Client: What surface does this antibody Fv cover on its target, the bacterial mRNA interferase MazF?

Target sequence: MVKRGDIISAVLPGDYGKPRPVLVVQSDLFDQHPSVTVLPITSHMVDAPLFRLSLDPERTGLNRPSQVMIDKATTIARKRLVQPIGRMPEDDMLRLNRLLAVFMGIVT

Starting design: VH: EVQLQQSGAELVKPGASVKLSCTASGFSITDSNMHWVKQRPEQGLEWIGRIRPSDGVTKYDPKFQGKATITADTSSNAAYLQLSSLTSEDTAVYFCARLTYNSSYWGQGTLVTVSS VL: DIVLTQSPASLAVSLGQRATISCRASESDENDIIDYAHWYQQKPGQPPKLLIYRLSKRASGIPTRFSGSGSRTDFTLTINPVEADDVATYYCQQIFFDFLAFGGGTKLEIK

Computed backbone of the complex, before any changes:
């Protein structure tokens, strides 16, 4: 079962069918919904701490340094999720929640 | 010091199964992906797959799906490779490894010989 | 699937000369840059030994005569000058988010 905080390989629109890692950010209260809201993960590292959260490969199941793209939330069909990769550590999810809330204008 | 100690050589018959072990010292496997790599005699390296021991999530090269099963036991700090329905094509050295973006640690390899 | 094509399959080089081994990935990643390419040395009866990681960084204890470079889908290992201890098989590797790929190998011999 897919849960919030899971890192999963997925095929996003516009990626020409190439799977890429995504972070599930949709609440588990909505696990029966046919769609899932995710944040893309990239290994193209930029210094943008309000829009990028750096991930440690040793703690996430990824094989290389990566960043979650806070500004690129995307809702996709659940069937576009391909393969489990790993899971966000709890402390990284707390940081993510804050960054996402700021980006979405919910908090300051 | 990081070390990966593998189980000893295996001589097995076609159609059987074998389970190889890899015990880590100097680090906890919980903090790593653990990989398995096949090398047939005088052949190249083939990635079999990996496991994330903290949650048991695996990924396999498609050619090893159904052939290989990777498991881990965090309490014994060990990873395992099970090979099923053995044929002569499975005769190889099997390495366990901790492979990261900036380092690699390899076990000594386990020779599996499949013969009738 | 991403395939690493390594060339040449074998190479004979005189002591003191330069050896160059090439690797090409069949696809780029989403960044069009292969930063997570590695080179390994393997001698018979031994596991592979990391020489170069992240395209051009030497692993601990690796002499400066080993160097790596590349861009996009192409990367190279250069050994200059070649010494007798360099007789081995060399493998390129690319690290992806959740899987790995190895090149087919290049056997280096001394003339």
């Amino acid at each position: 079962m897919v849960k919030r905080g899971d890192i999963i390989s997925a095929v996003l629109p516009g990626d020409y069918g190439k799977p890429r890692p995504v972070l599930v950010v949709q609440s588990d209260l909505f696990d029966q919904h046919p769609s899932v809201t995710v944040l893309p993960i990239t290994s193209h590292m930029v210094d943008a701490p309000l829009f990028r959260l750096s991930l440690d490969p040793e703690r996430t199941g990824l094989n290389r340094p990566s960043q979650v793209m806070i500004d690129k939330a995307t809702t996709i069909a659940r069937k576009r999720l391909v393969q489990p990769i790993g899971r966000m550590p709890e402390d990284d999810m707390l940081r993510l929640n804050r960054l996402l809330a700021v980006f979405m204008g919910i908090v300051t | 010091e990081v070390q990966l100690q593998q189980s000893g050589a295996e001589l097995v018959k076609p159609g059987a199964s074998v389970k190889l072990s890899c015990t880590a010292s100097g680090f906890s496997i919980t903090d790593s992906n653990m990989h398995w790599v096949k090398q047939r005699p005088e052949q190249g390296l083939e990635w079999i797959g990996r496991i994330r021991p903290s949650d048991g999530v695996t990924k396999y090269d498609p050619k090893f799906q159904g052939k290989a099963t990777i498991t881990a036991d965090t309490s014994s700090n060990a990873a395992y490779l099970q090979l099923s329905s053995l044929t002569s094509e499975d005769t190889a050295v099997y390495f366990c490894a901790r492979l990261t973006y900036n380092s690699s640690y390899w076990g000594q390899g386990t020779l599996v010989t499949v013969s009738s | 699937d991403i395939v690493l094509t390594q060339s040449p399959a074998s190479l004979a080089v005189s002591l003191g000369q330069r050896a160059t081994i090439s690797c090409r990935a069949s696809e780029s990643d989403e960044n069009d840059i292969i930063d997570y390419a590695h080179w390994y040395q393997q001698k018979p009866g031994q596991p592979p030994k990391l020489l170069i990681y992240r395209l051009s960084k030497r692993a601990s204890g690796i002499p400066t005569r080993f160097s790596g470079s590349g861009s996009r889908t192409d990367f190279t290992l250069t050994i200059n000058p070649v010494e007798a201890d360099d007789v081995a098989t060399y493998y390129c590797q690319q690290i992806f988010f959740d899987f790995l790929a190895f090149g087919g190998g290049t056997k280096l011999e001394i003339k």

Consultant: It mainly covers the target loop from Pro57 to Pro65 and the strand from Gln83 to Gly86, reaching across to Pro21, Thr42 and Ser43. Numbering is sequential along each chain, with no antibody scheme. All structures here are predicted, and the rankings are computed from them, not measured. Each step is compared with the template, the best design so far.

Client: The first step is heavy-chain R52T + light-chain Y36G. What happens?

Consultant: Heavy-chain Arg52 hydrogen-bonds to the target's Arg59 backbone and rests against Gly61 and Gly86, while light-chain Tyr36 lies on target Arg64 and Pro65. The pair ranks far lower. No reliable pose emerges, so new contacts are unknown. Shrinking either side chain could be responsible.

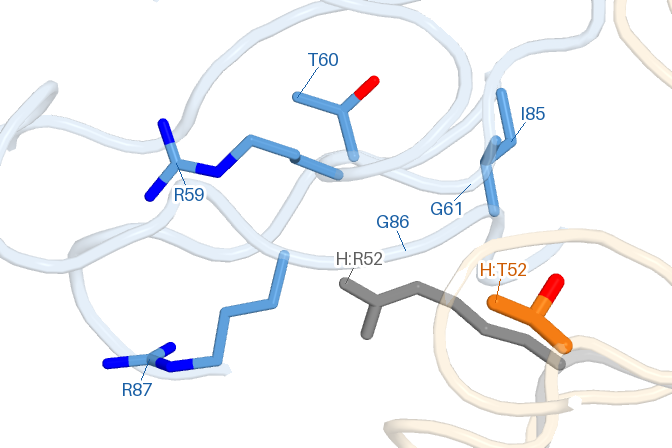
Heavy-chain R52T overlaid on the template pose near target Arg59, Gly61 and Gly86, with the old side chain gray, the new one orange and target residues blue. Throughout, dashed lines are the polar contacts of just the one model drawn; the text follows the consensus of the predictions, so the two can differ.

Client: And heavy-chain R52S alone?

Consultant: This replaces the same arginine against target Arg59, Gly61 and Gly86. It too ranks far lower, with no dependable placement. Serine is probably too short to supply those contacts.

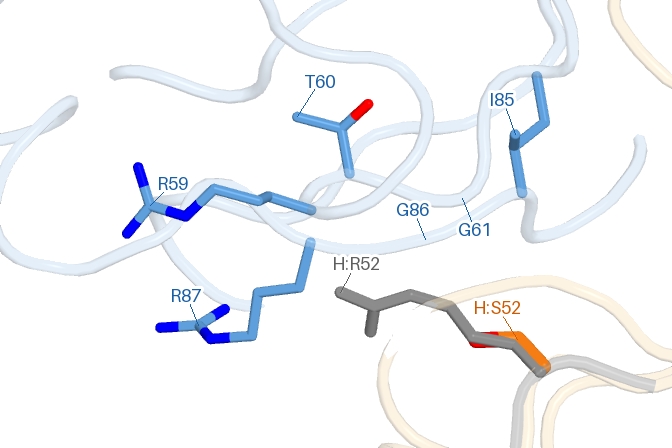
Heavy-chain R52S on the template pose, beside target Arg59, Gly61 and Gly86.

Client: What about heavy-chain R52W?

Consultant: Tryptophan takes over from the arginine bonded to the target's Arg59 backbone. The design falls far below the template, and its pose is uncertain. Bulk alone apparently cannot stand in for arginine.

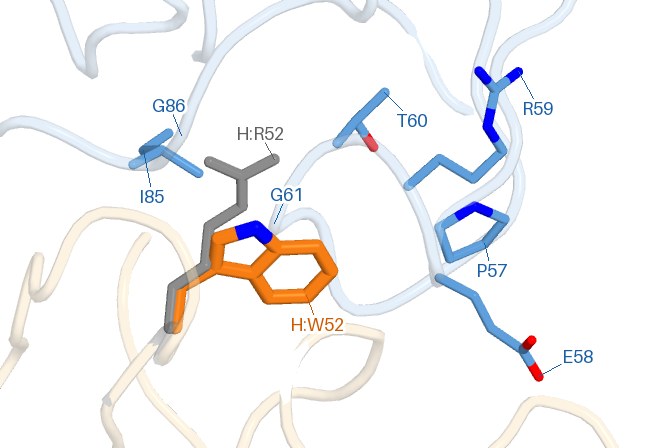
Heavy-chain R52W on the template pose, with target Pro57 to Gly61, Ile85 and Gly86.

Client: How does light-chain N31D fare?

Consultant: Light-chain Asn31 has no consistent contact with the target. The swap ranks higher and joins the template. The new aspartate forms salt bridges with target Arg20 and Arg64, sits against Thr42, and hydrogen-bonds to Thr42 and the Ser43 backbone. Light-chain Glu30 also comes to rest on target Arg20. With size almost unchanged, the likely benefit is a negative charge between two arginines.

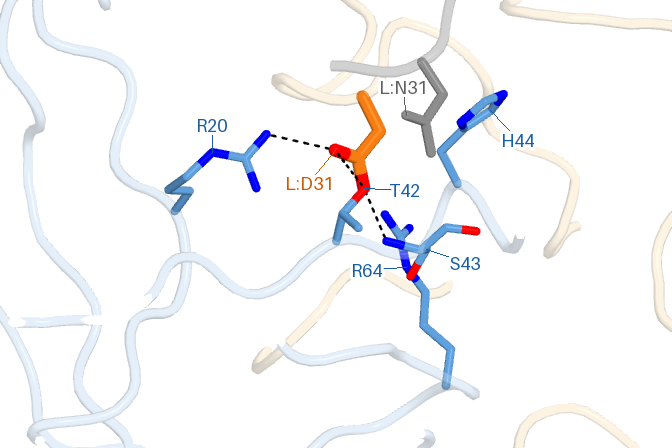
Light-chain N31D with target Arg20, Thr42, Ser43 and Arg64.

Client: What comes of heavy-chain R52D + light-chain E30D?

Consultant: In this template, heavy-chain Arg52 bonds to the target's Arg59 backbone and touches Thr60 and Gly86, while light-chain Glu30 meets target Arg20. The result ranks far lower, without a trustworthy pose. Earlier steps cast suspicion on the heavy-chain swap, but the two effects cannot be separated.

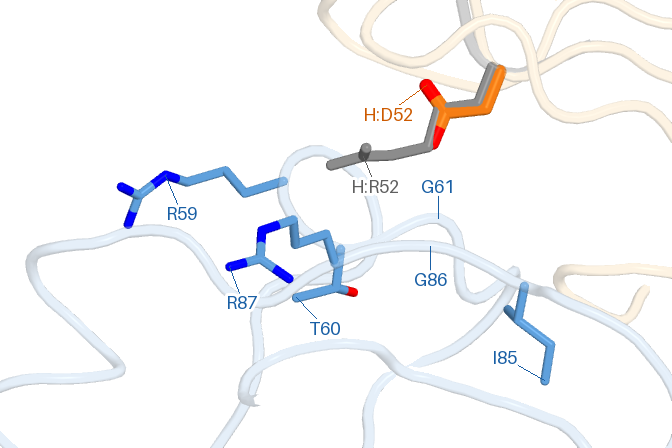
Heavy-chain R52D on the template pose, near target Arg59, Thr60 and Gly86.

Client: And light-chain S28N + D98S?

Consultant: Light-chain Ser28 only grazes target Lys18, and light-chain Asp98 leans on target Ile85. This pair ranks lower. Both replacements keep those contacts, and heavy-chain Lys59 gains a hydrogen bond to target Gln83, so the contacts don't explain the drop.

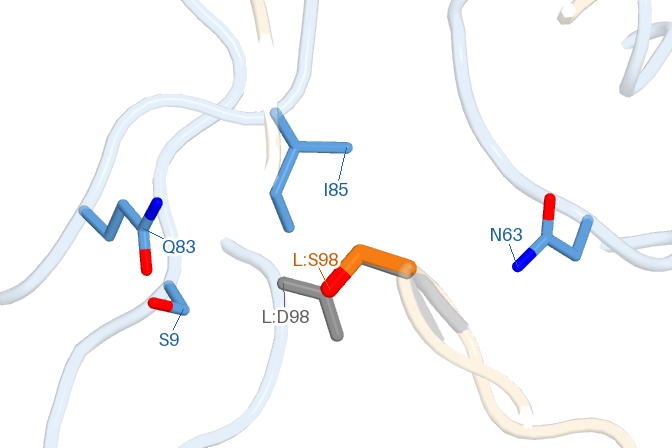
Light-chain D98S with target Asn63, Gln83 and Ile85.

Client: What does heavy-chain R52Y do?

Consultant: It puts an aromatic ring where arginine meets target Arg59, Thr60 and Gly86. The design ranks far lower and cannot be placed with confidence. In these surroundings, tyrosine seems unable to make up for the arginine's contacts.

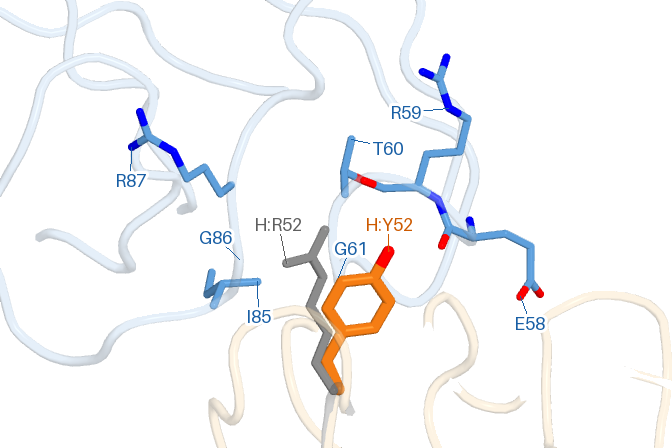
Heavy-chain R52Y on the template pose, beside target Arg59, Thr60, Gly61 and Gly86.

Client: How about heavy-chain R98H + light-chain E30M?

Consultant: Heavy-chain Arg98 forms a salt bridge with target Glu58, and light-chain Glu30 lies against target Arg20. Together the swaps rank lower. Histidine hardly reaches Glu58, while methionine spreads over target Asp15, Lys18 and Arg20. Histidine is shorter than arginine and mostly neutral, so the lost salt bridge plausibly outweighs any gain in packing.

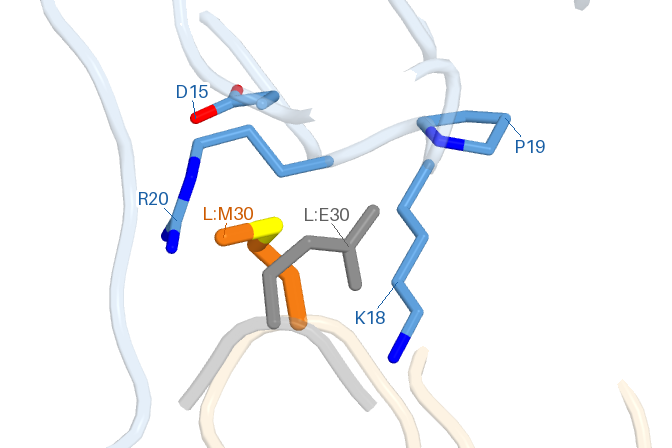
Light-chain E30M with target Asp15, Lys18 and Arg20.

Client: Where does light-chain E30I + I95L land?

Consultant: Light-chain Glu30 touches target Arg20. Light-chain Ile95 sits on target Asn63, with its backbone hydrogen-bonded to Arg64. The combination ranks higher, and both swaps enter the template. Isoleucine covers target Asp15, Lys18 and Arg20, leucine keeps its predecessor's contacts, and the light-chain Phe99 backbone gains a hydrogen bond to target Asn63. Nonpolar packing against the carbon stems of those charged residues may help, as may a subtle loop adjustment around the leucine, but neither swap is isolated.

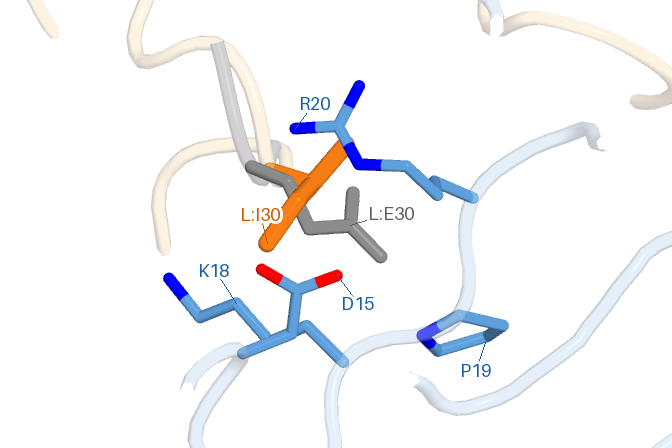
Light-chain E30I with target Asp15, Lys18 and Arg20.

Client: What about heavy-chain S32Y + R52Y?

Consultant: Heavy-chain Ser32 just brushes target Glu58, while heavy-chain Arg52 holds target Arg59, Thr60 and Gly86. This step ranks far below the template and yields no reliable pose. R52Y alone has already given a similar drop, and the second tyrosine evidently doesn't offset it.

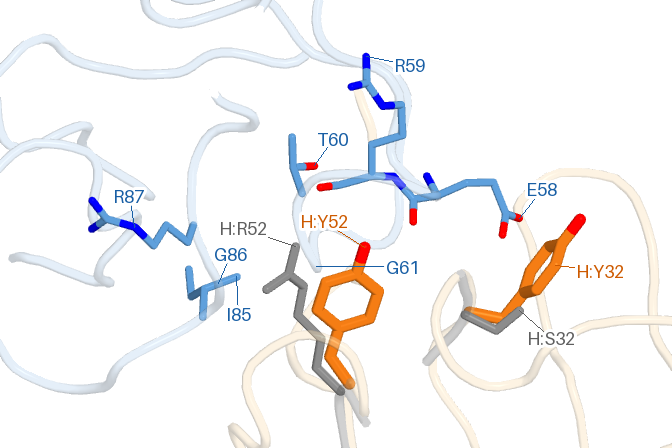
Heavy-chain S32Y + R52Y on the template pose, with target Glu58 to Gly61 and Ile85 to Arg87.

Client: And heavy-chain D55Y + R98H?

Consultant: Heavy-chain Asp55 makes only glancing contact with target Gly86 and Arg87, and heavy-chain Arg98 pairs with target Glu58. The variant ranks lower. Tyrosine lies against target Thr60, Gly86 and Arg87 and hydrogen-bonds to the Arg59 and Arg87 backbones, but histidine has no lasting contact. Heavy-chain Arg52 shifts its bond from the target's Arg59 backbone to that of Glu58, and light-chain Phe99 loses its bond to target Asn63. Both steps containing R98H rank lower, which points to the missing salt bridge without proving it.

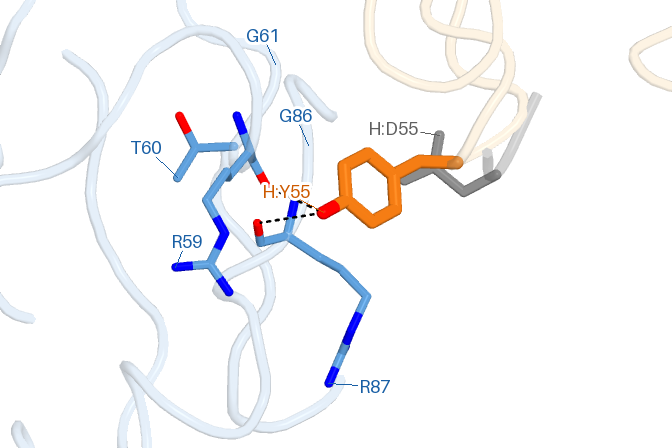
Heavy-chain D55Y with target Arg59, Thr60, Gly86 and Arg87.

Client: What happens with heavy-chain R52F + Y101N?

Consultant: Heavy-chain Arg52 contacts target Arg59, Thr60 and Gly86, and heavy-chain Tyr101 rests on target Pro57 and Pro65. The ranking is far lower, with the pose unresolved. Losing the arginine's contacts, the ring against the prolines, or both could account for it.

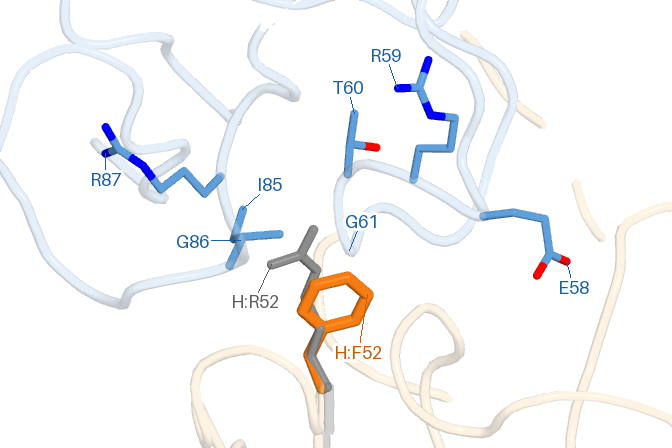
Heavy-chain R52F on the template pose, near target Arg59, Thr60 and Gly86.

Client: How does light-chain L95E do?

Consultant: Light-chain Leu95 sits against target Asn63 and bonds through its backbone to target Arg64. This single swap ranks far lower. Glutamate keeps both contacts, but light-chain Asp31 loses its salt bridge to Arg64, and light-chain Phe99 its bond to Asn63. The added charge may disturb the pairing around Arg64, or be costly to shield from water.

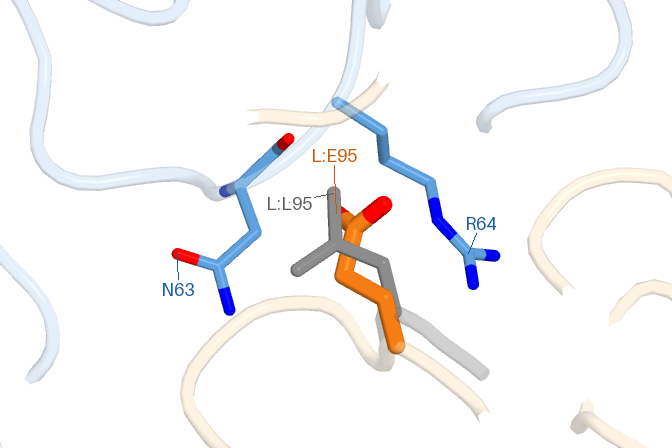
Light-chain L95E with target Asn63 and Arg64.

Client: And heavy-chain R50M?

Consultant: Heavy-chain Arg50 hydrogen-bonds to the target's Ile85 backbone. With methionine, the design ranks far lower. The new side chain only skims target Asn63. Heavy-chain Arg52 and light-chain Phe99 lose their hydrogen bonds to the target, although light-chain Leu95 adds contact with target Arg64. Methionine cannot donate the bond to Ile85, which probably helps position the neighbouring contacts.

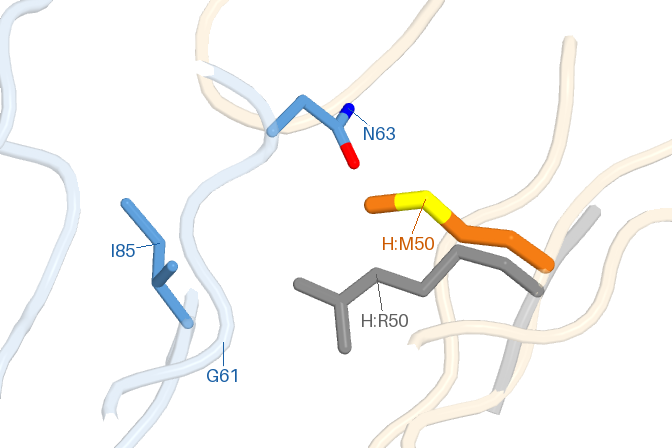
Heavy-chain R50M with target Gly61, Asn63 and Ile85.

Client: What about heavy-chain R52Y + D55L?

Consultant: Heavy-chain Arg52 bonds to the target's Arg59 backbone and touches Thr60 and Gly86, while heavy-chain Asp55 scarcely reaches target Gly86 and Arg87. The pair ranks higher and becomes the template. Tyrosine lies on target Thr60 and Gly61, and leucine covers Gly86 and Arg87. Heavy-chain Lys59 gains a hydrogen bond to target Gln83, while light-chain Ile33 loses contact with target His44 and light-chain Phe99 loses its bond to target Asn63.

Since R52Y ranks far lower alone on an earlier template, and with S32Y on this one, its effect seems to depend on its neighbour. Leucine may take over the strand contact, leaving tyrosine to cover the loop. D55L never appears alone, so its own share is unknown.

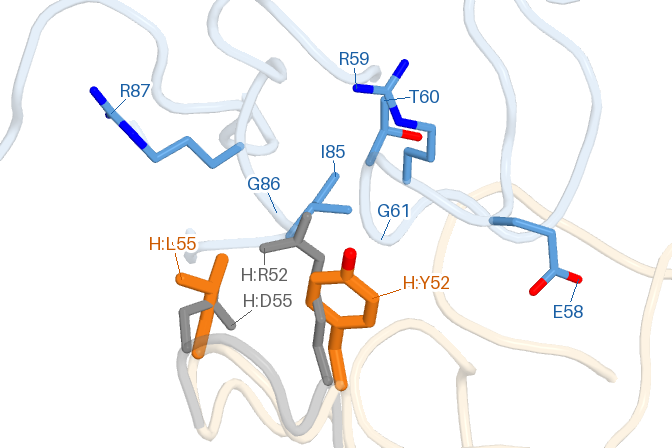
Heavy-chain R52Y + D55L with target Thr60, Gly61, Gly86 and Arg87.

Client: Which design is best overall?

Consultant: That one, carrying heavy-chain R52Y + D55L and light-chain E30I + N31D + I95L. It ranks far higher than the start, and its interface is predicted with confidence.

Final design: VH: EVQLQQSGAELVKPGASVKLSCTASGFSITDSNMHWVKQRPEQGLEWIGRIYPSLGVTKYDPKFQGKATITADTSSNAAYLQLSSLTSEDTAVYFCARLTYNSSYWGQGTLVTVSS VL: DIVLTQSPASLAVSLGQRATISCRASESDIDDIIDYAHWYQQKPGQPPKLLIYRLSKRASGIPTRFSGSGSRTDFTLTINPVEADDVATYYCQQLFFDFLAFGGGTKLEIK

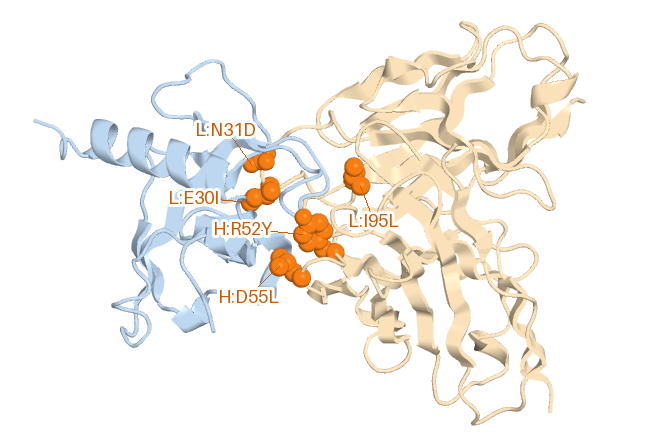
The whole final complex, with the target pale blue, the binder pale orange and side chains that differ from the start as orange spheres.

Client: So what does this target want from a binder?

Consultant: On the light-chain side, the predictions favor aspartate at 31, between target Arg20 and Arg64, the only gain traced to a single swap. They also favor isoleucine at 30 together with leucine at 95. The light-chain backbone from 95 to 97 hydrogen-bonds to target Asn63 and Arg64, and light-chain Phe97 packs among target Pro21, Thr42, Ser43, Leu62 and Arg64, though no step tests that ring.

On the heavy-chain side, they favor Arg50 for the target's Ile85 backbone and probably Arg98 for target Glu58. Heavy-chain 52 and 55 are best chosen together, with tyrosine plus leucine ranking above arginine plus aspartate. Heavy-chain Tyr101 and light-chain Tyr36, both against target Pro65, look worth keeping, though each changes only alongside another swap.

The predictions disfavor replacing heavy-chain Arg52 while Asp55 remains, methionine at heavy-chain 50, and probably histidine at heavy-chain 98. They also disfavor glutamate at light-chain 95: negative charge near target Arg64 is favored at light-chain 31, but that preference does not extend to every position nearby.